Fitting a nanobody to an alanine-rich surface

How does a binder get a grip on a surface that offers so little to hold? Our target is a DUF1636 domain-containing protein from Alphaproteobacteria, and the site is largely helical and rich in alanine. Methyl groups and backbone make up much of it, with charged side chains around the edges. A nanobody has to cover that shallow terrain while accommodating the charges.

The target sequence is: MSESCRPRLIICTTCRAGHALEEGAATPGARLHAALERVIEDAGAPVELQATACLANCDRGCSGAIAMRGKWTYLLGLLSPEHAADLLAYSAAYAASASGTVLPSRRPASLQRMVMGRVPPLEPAR

The starting nanobody is: QVQLVESGGGSVQAGGSLRLSCAASGKTKYILGMGWFRQAPGKEREGVAALSTRDGKTYYADSVKGRFTVSLDNAKNTVYLQMNSLKPEDTALYYCAAAYTSYIEDLDGAYAAYWGQGTQVTVSA

In silico complex, binder last:
Amino acid sequence: MSESCRPRLIICTTCRAGHALEEGAATPGARLHAALERVIEDAGAPVELQATACLANCDRGCSGAIAMRGKWTYLLGLLSPEHAADLLAYSAAYAASASGTVLPSRRPASLQRMVMGRVPPLEPAR
Amino acid sequence: QVQLVESGGGSVQAGGSLRLSCAASGKTKYILGMGWFRQAPGKEREGVAALSTRDGKTYYADSVKGRFTVSLDNAKNTVYLQMNSLKPEDTALYYCAAAYTSYIEDLDGAYAAYWGQGTQVTVSA
């Protein structure tokens, strides 16, 4: 199983999600990333987790993206640290979908409105 | 990682019954779906029945509705397939599968993260 066979879940760790933070406190995005690390490890799940700097979508919730070779990349927002387990389930559905599309009815209820946009695969499927 | 071990297969005459078991062990906390697939020689593997571990909803292939029942014992992390009114067409190697999503109503093996080794079911005319 190569790395191209795993979805990559990308989380902005600088994201304040519209909150003022006490000096030295972890951002909501950093907390989400840490929660995802634990969930993925506890599950032994085949999901790659990547931290990133600002994705320009931080005003009202944590932001991220999900990508996999040959699939559409989905930009995600309105996330919070409490979504970590649901993001695991979503990532599995994404990986199973040929295009990467997961209809709202096929997502955990907490993630119904998280899709902020999508970008086609850089190279067309043959 | 999750290990799945099937048992309960065997030979039976048409009209008979068998109960398959699939014991799950390992990192099962985030498994949200479990199900049964089968493959007859020379045919593609097909979904038979599935169960959401989140809400208990069950799904069946049309060819087995009314004859097969899938169930879960949470205390034992074991899923069962009760197969009644068996037909020769039910002869196949039966596999247990587990998934990180509960959206398994299509009985699509692409959602499966883990598979068992399979247990043979043979139904004589």
């Amino acid at each position: 199983m190569s790395e191209s066979c795993r979805p990559r879940l990308i989380i902005c760790t600088t994201c304040r999600a519209g909150h003022a933070l006490e000096e030295g406190a972890a951002t909501p995005g950093a907390r989400l990333h840490a929660a995802l690390e634990r969930v993925i490890e506890d599950a032994g799940a085949p999901v790659e987790l990547q931290a990133t700097a600002c994705l320009a979508n931080c005003d009202r919730g944590c932001s991220g993206a999900i990508a996999m070779r040959g699939k559409w990349t989905y930009l995600l927002g309105l996330l919070s640290p409490e979504h970590a387990a649901d993001l695991l389930a979503y990532s599995a559905a994404y990986a199973a979908s040929a295009s990467g599309t997961v209809l709202p009815s096929r997502r955990p209820a907490s993630l119904q409105r998280m899709v902020m946009g999508r970008v086609p695969p850089l190279e067309p499927a043959r | 990682q999750v290990q799945l071990v099937e048992s309960g297969g065997g030979s039976v005459q048409a009209g008979g019954s068998l109960r398959l078991s699939c014991a799950a062990s390992g990192k099962t906390k985030y498994i949200l779906g479990m199900g049964w697939f089968r493959q007859a020689p020379g045919k593609e593997r097909e979904g038979v029945a599935a169960l959401s571990t989140r809400d208990g909803k069950t799904y069946y292939a049309d060819s087995v509705k009314g004859r097969f029942t899938v169930s879960l014992d949470n205390a034992k992390n074991t899923v069962y397939l009760q197969m009644n009114s068996l037909k020769p067409e039910d002869t196949a190697l039966y596999y247990c599968a587990a998934a990180y999503t509960s959206y398994i109503e299509d009985l699509d093996g692409a959602y499966a993260a883990y598979w068992g080794q399979g247990t043979q079911v043979t139904v004589s005319a």

Numbering runs sequentially along each chain and follows no antibody scheme. All the structures here are computed, so every effect on binding is a prediction, never a measurement.

At the outset, the binder's CDR1 places Lys27 and Tyr30 around target residues 39 to 43. Its CDR3 reaches from the target's Gly44 loop, across Ala93 and Ala96, to Arg106. Each mutant carries one substitution in the binder and is compared with the parent, meaning the best design up to that point.

With Asp106Tyr in place, the binder is predicted to fall far short of the parent. In the parent, this CDR3 aspartate forms a salt bridge with the target's Arg106. Tyrosine removes the charge and adds a large ring, and the mutant has no reliable docked arrangement. Either change could be responsible, and we keep the aspartate.

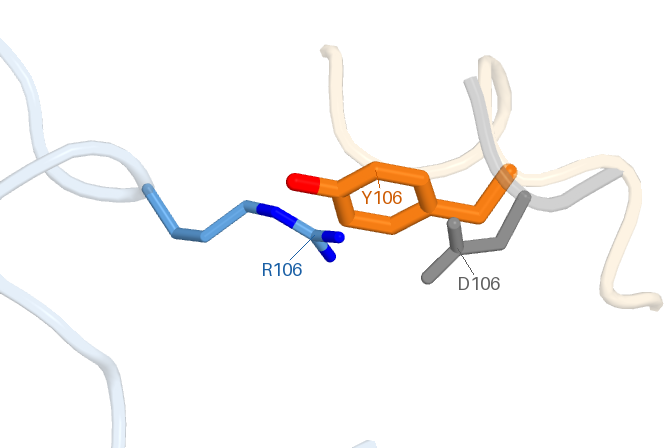
Asp106Tyr, overlaid on the parent's pose near target Arg106, with the old side chain gray, the new one orange and target residues blue. Only one of the repeated predictions is pictured each time, with dashes for its possible hydrogen bonds; a bond that most other predictions lack is treated as absent in the text.

The predicted effect of Leu32Phe is an improvement. This CDR1 leucine only grazes the target's Ala89, and phenylalanine lightly brushes Ala85 as well. More happens elsewhere: the binder's Arg54 gains a salt bridge to target Asp86, and its Tyr100 and Tyr103 meet target Ala92 and Pro108, although its Ala110 leaves target Ala96. The ring may help mainly by adjusting how the loops sit. This mutant becomes the parent.

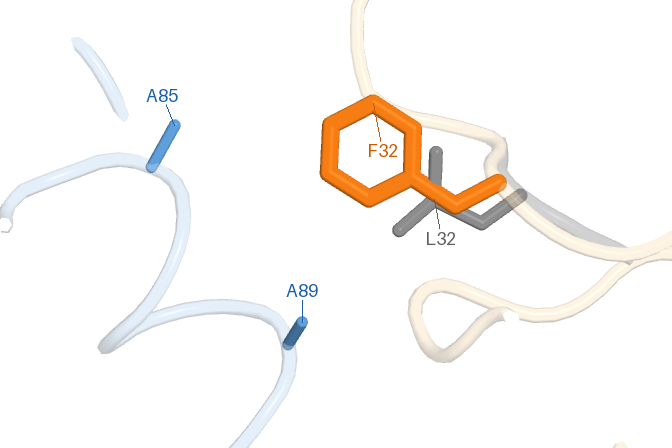
Leu32Phe beside target Ala85 and Ala89.

Modelled binding by the Glu105Met mutant trails that of the parent. Neither side chain at this CDR3 position holds a lasting contact with the target. However, the binder's Tyr100 and Tyr103 lose their new contacts, and its Tyr111 loses a hydrogen bond to target Arg106, while its Thr101 picks up target Ala92. The cost appears indirect, and the parent stands.

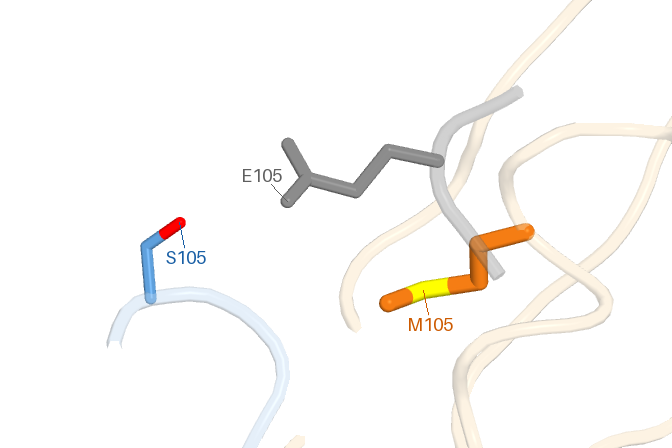
Glu105Met near target Ser105.

Arg54Gln makes for a much looser binder in the prediction. The arginine, in CDR2, pairs with the target's Asp86, whereas the shorter, neutral glutamine finds no steady partner. The binder also loses Tyr30's contact with target Asp42 and Tyr111's hydrogen bond to target Arg106. That suggests the salt bridge helps position the wider interface, and arginine stays.

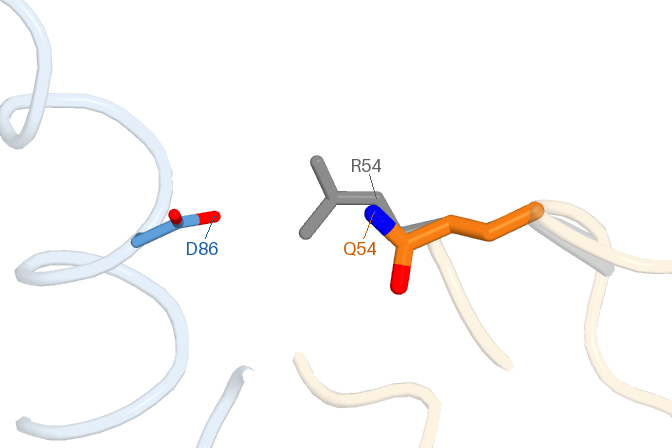
Arg54Gln opposite target Asp86.

According to the calculations, Tyr30Trp severely compromises binding. The CDR1 tyrosine nestles among the target's Val39, Asp42, Ala43, Ala85 and Leu88, where two helices present a mostly nonpolar patch. Tryptophan could suit that chemistry, but its double ring is perhaps the wrong size or shape. No dependable complex emerges, so we retain tyrosine.

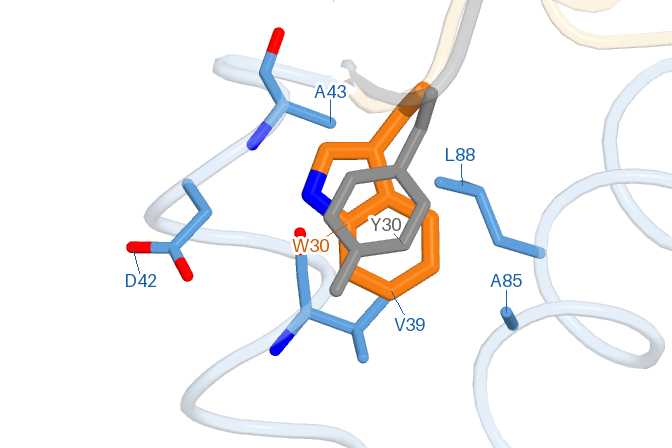
Tyr30Trp, overlaid on the parent's pose among target Val39, Asp42, Ala43, Ala85 and Leu88.

As for Tyr114Arg, predicted binding suffers greatly. This CDR3 tyrosine hydrogen-bonds to the backbone of the target's Gly44. Arginine can donate hydrogen bonds too, but it replaces a rigid ring with a flexible, charged chain that may not hold the same geometry. The mutant's placement on the target is uncertain, and we set it aside.

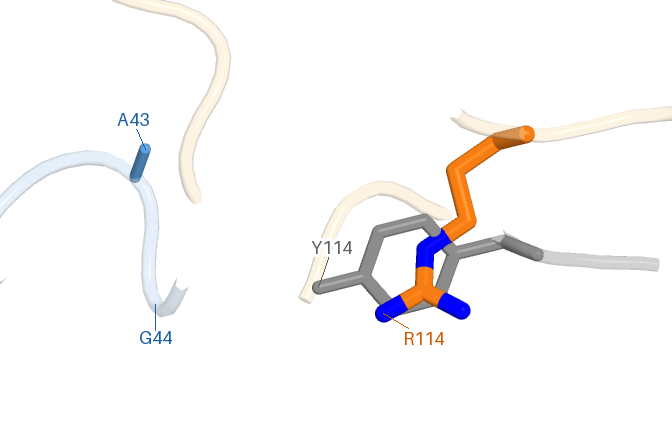
Tyr114Arg near target Ala43 and Gly44.

With Tyr111Ala in place, the binder is expected to outbind the parent. The CDR3 tyrosine lies against the target's Ala93 and Ala96 and hydrogen-bonds to its Arg106, while alanine merely skims Ala96. In exchange, the binder's Thr101 settles onto target Ala92 and Ala93, although its Tyr100 and Tyr103 give up target Ala92 and Pro108. Removing the ring plausibly lets the loop lie closer to the flat helix. The new parent carries Leu32Phe/Tyr111Ala.

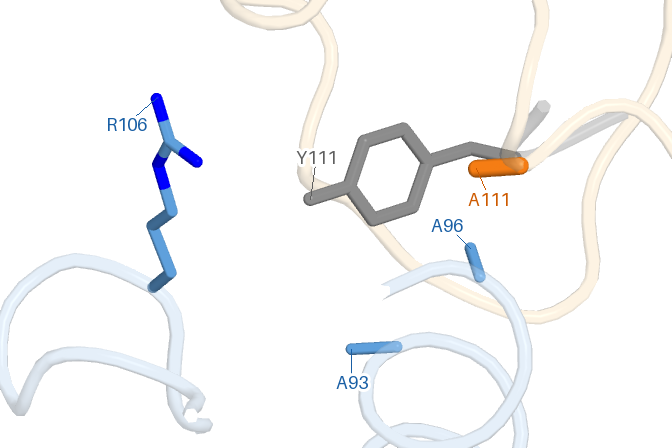
Tyr111Ala beside target Ala93, Ala96 and Arg106.

The computed effect of Tyr100Gly is a large reduction in binding. This CDR3 ring covers the target's Ala43, Ala45 and Pro46, and the residue hydrogen-bonds to the backbone of Ala43. Glycine removes the whole side chain and makes the loop more flexible. Either could explain why the mutant finds no convincing pose, and tyrosine remains.

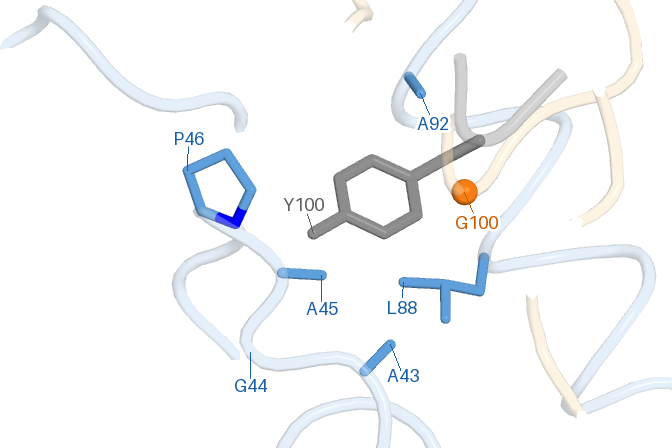
Tyr100Gly with target Ala43, Gly44, Ala45, Pro46, Leu88 and Ala92.

Predicted binding by the Lys27Asn mutant falls below the parent's. The CDR1 lysine lies along the target's Asp42 and Ala43 and hydrogen-bonds to the backbone of Glu41. Asparagine bonds instead to the backbone and side chain of Asp42, and farther away the binder's Asp106 loses its salt bridge to target Arg106. Lysine's reach and positive charge seem better suited to this acidic helix end, so it stays.

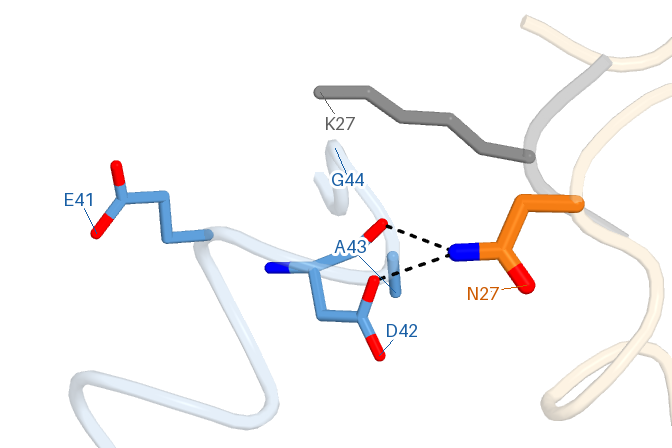
Lys27Asn beside target Glu41, Asp42, Ala43 and Gly44.

Arg54Pro likely makes the binder far looser than the parent. Proline cannot form the salt bridge to target Asp86, and it also constrains the CDR2 backbone. This mutant has no trustworthy binding pose and is dropped. Since glutamine also fares badly here, the missing charge pair is the simplest shared explanation.

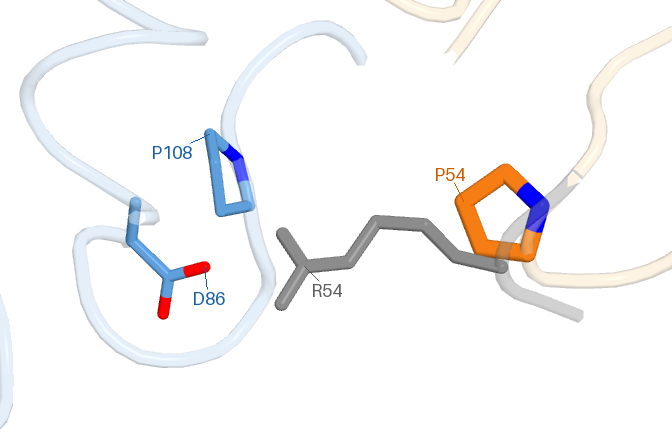
Arg54Pro with target Asp86 and Pro108.

In the models, Tyr103Asp sharply weakens binding. The CDR3 tyrosine rests against the target's Ala93, Arg106 and Arg107 and hydrogen-bonds to the backbone of Arg107. We might expect an acid to suit those arginines, yet the mutant does not dock with any certainty. The ring's broad surface and reach probably matter more than an opposite charge, and we keep it.

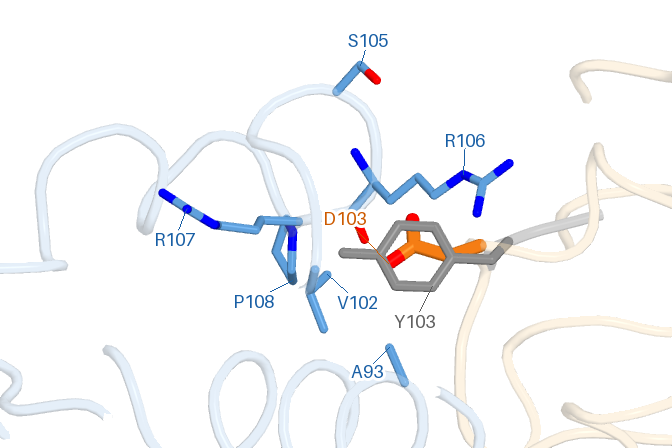
Tyr103Asp, overlaid on the parent's pose near target Ala93, Ser105, Arg106, Arg107 and Pro108.

Turning to Asp106Thr, predicted binding is essentially unaffected. The salt bridge to target Arg106 gives way to a glancing contact, while the binder's Thr101 gains a hydrogen bond to the backbone of target Ala89, which may compensate. The charge is therefore dispensable in this setting, suggesting that tyrosine's earlier problem is bulk. With no clear gain, the parent stands.

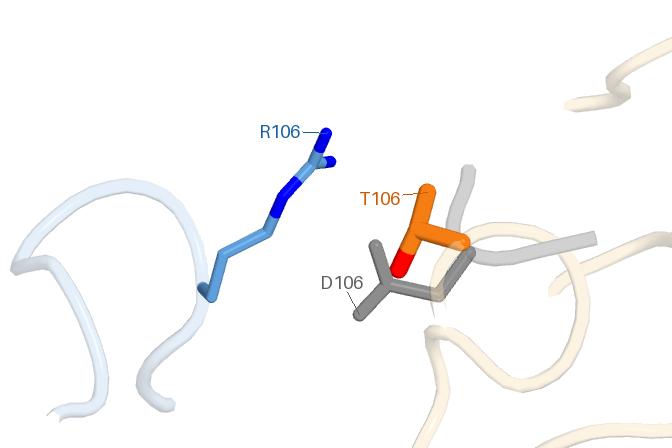
Asp106Thr opposite target Arg106.

With Glu105Met in place, now on the Leu32Phe/Tyr111Ala background, the binder is predicted to outperform the parent. Here the glutamate forms a salt bridge with target Arg106. Methionine gives that up and makes no stable target contact, but the binder's Asp106 now lies against the arginine as well as pairing with it. Perhaps a single acid engages it better than two neighboring ones. The earlier loss with this substitution comes with Tyr111 still present, so the loop's context evidently matters. The parent is now Leu32Phe/Glu105Met/Tyr111Ala.

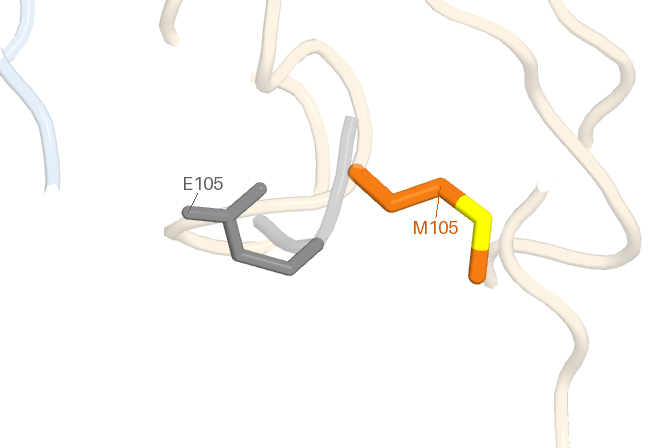
Glu105Met, with the previous binder overlaid on the new pose and no target residue close enough to draw.

The modelled effect of Tyr103Arg is a steep drop in binding. In this parent, the tyrosine leans on the target's Arg106. The substitution would bring a positive charge up to another, and no well-defined complex results. Because aspartate also does poorly, loss of the ring is the likelier common cause. Tyrosine stays.

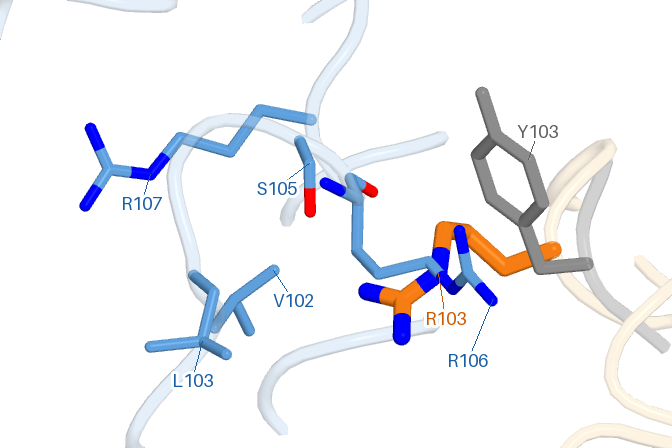
Tyr103Arg, overlaid on the parent's pose near target Val102, Leu103, Ser105, Arg106 and Arg107.

Computed binding by the Asp106Glu mutant lags behind the parent's. Glutamate preserves the salt bridge to target Arg106 but loses the close packing that aspartate has with it. An extra methylene seems enough to spoil the fit. Taken with threonine and tyrosine, this points to compactness mattering more than charge, and we keep aspartate.

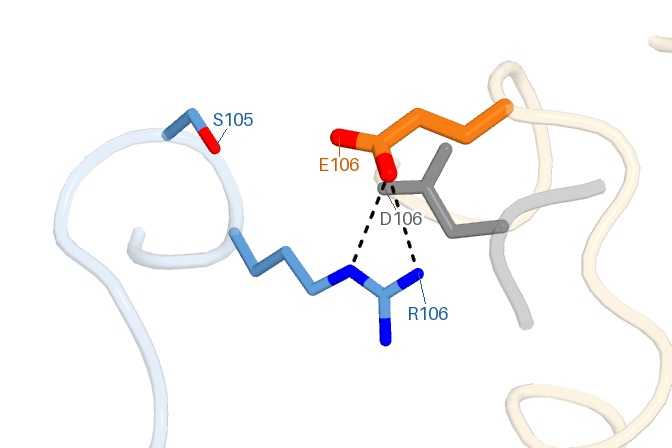
Asp106Glu, with the previous binder overlaid on the new pose near target Ser105 and Arg106.

Ala110Met is expected to make a much looser binder than the parent. This CDR3 alanine sits against the target's Ala96, a small nonpolar contact near the end of a helix. Methionine is nonpolar too, yet the mutant's pose is unreliable. The contacts do not reveal why, and alanine is retained.

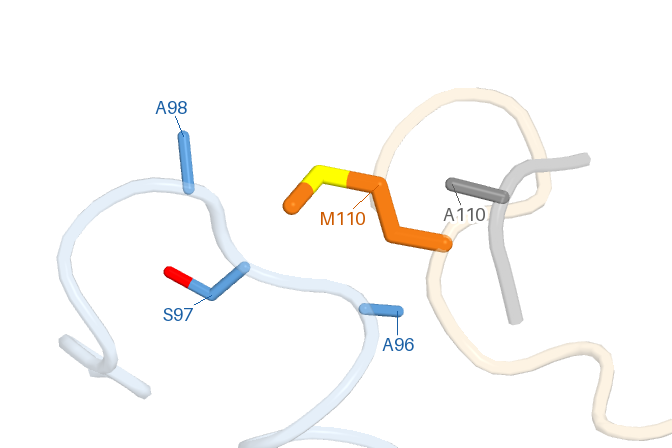
Ala110Met beside target Ala96, Ser97 and Ala98.

By prediction, Lys27Ile badly compromises binding. Lysine hydrogen-bonds to the backbone of target Glu41 and lies against Ala43, whereas isoleucine makes only faint contact with Asp42. Its branched hydrocarbon offers neither charge nor a hydrogen-bond donor, which may explain why it fares worse than the polar asparagine does. We keep lysine.

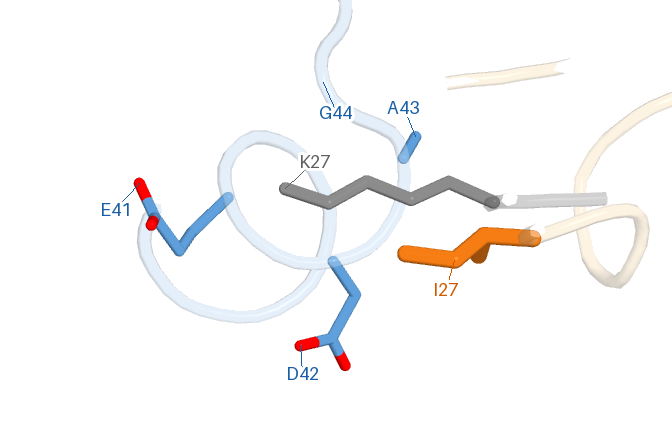
Lys27Ile beside target Glu41, Asp42, Ala43 and Gly44.

In the case of Ala110Lys, modelled binding is about the same as the parent's. Alanine's snug contact with target Ala96 becomes a marginal one. Lysine is long, so length alone cannot explain the methionine result. Its charged tip may simply turn toward water. The parent is unchanged.

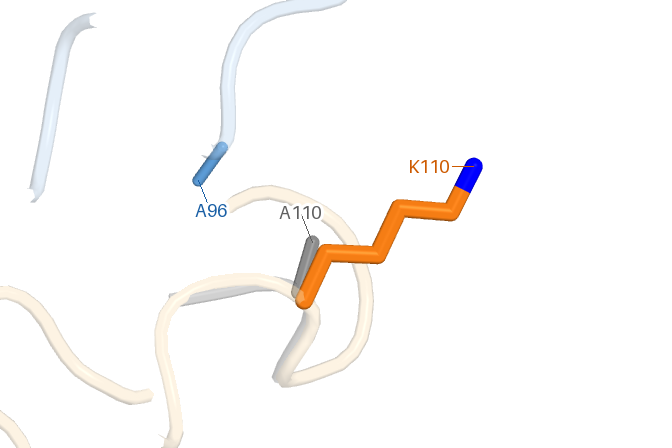
Ala110Lys beside target Ala96.

The best design overall is therefore Leu32Phe/Glu105Met/Tyr111Ala. It is predicted to bind far better than the starting nanobody, and its interface is modelled with confidence.

Its sequence is: QVQLVESGGGSVQAGGSLRLSCAASGKTKYIFGMGWFRQAPGKEREGVAALSTRDGKTYYADSVKGRFTVSLDNAKNTVYLQMNSLKPEDTALYYCAAAYTSYIMDLDGAAAAYWGQGTQVTVSA

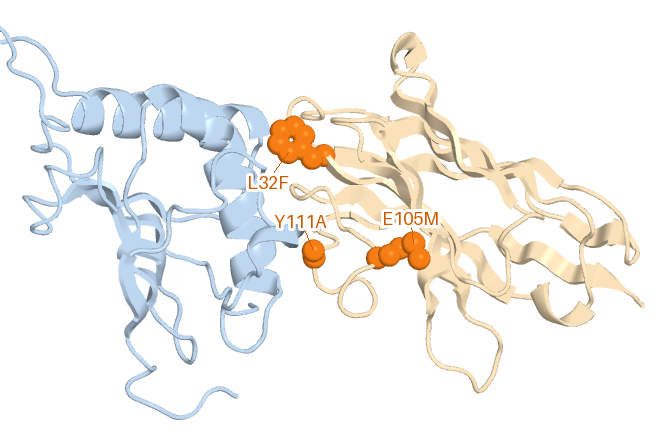
The final complex, with the target pale blue, the binder pale orange and the side chains of Leu32Phe/Glu105Met/Tyr111Ala as orange spheres.

So what does this target want? The predictions favor aromatic rings at particular places on its shallow surface. The binder's Tyr30 covers the patch around target Val39 and Leu88, Phe32 meets target Ala89, Tyr100 engages the backbone and methyl groups around target Ala43, and Tyr103 rests on target Arg106. Tyrosine is also preferred to arginine at binder position 114, although it is not among the final design's steady contacts. At the acidic edges, the models favor long, positive side chains, with the binder's Lys27 at the backbone of target Glu41 and its Arg54 paired with target Asp86.

Along the target's alanine-rich helix, the predictions favor a close-lying CDR3, with the binder's Thr101, Leu107 and Ala110 making contact and a small alanine at 111. Facing target Arg106, they favor a compact residue at binder position 106, either aspartate or threonine. Methionine at binder position 105 is favored only in the background containing Ala111.

The models argue against stripping the rings from binder positions 100 and 103, neutralizing 27 or 54, enlarging 30 or 106, and placing methionine at 110. Above all, they favor the fit of the whole loop over any chance to add a salt bridge or a larger side chain.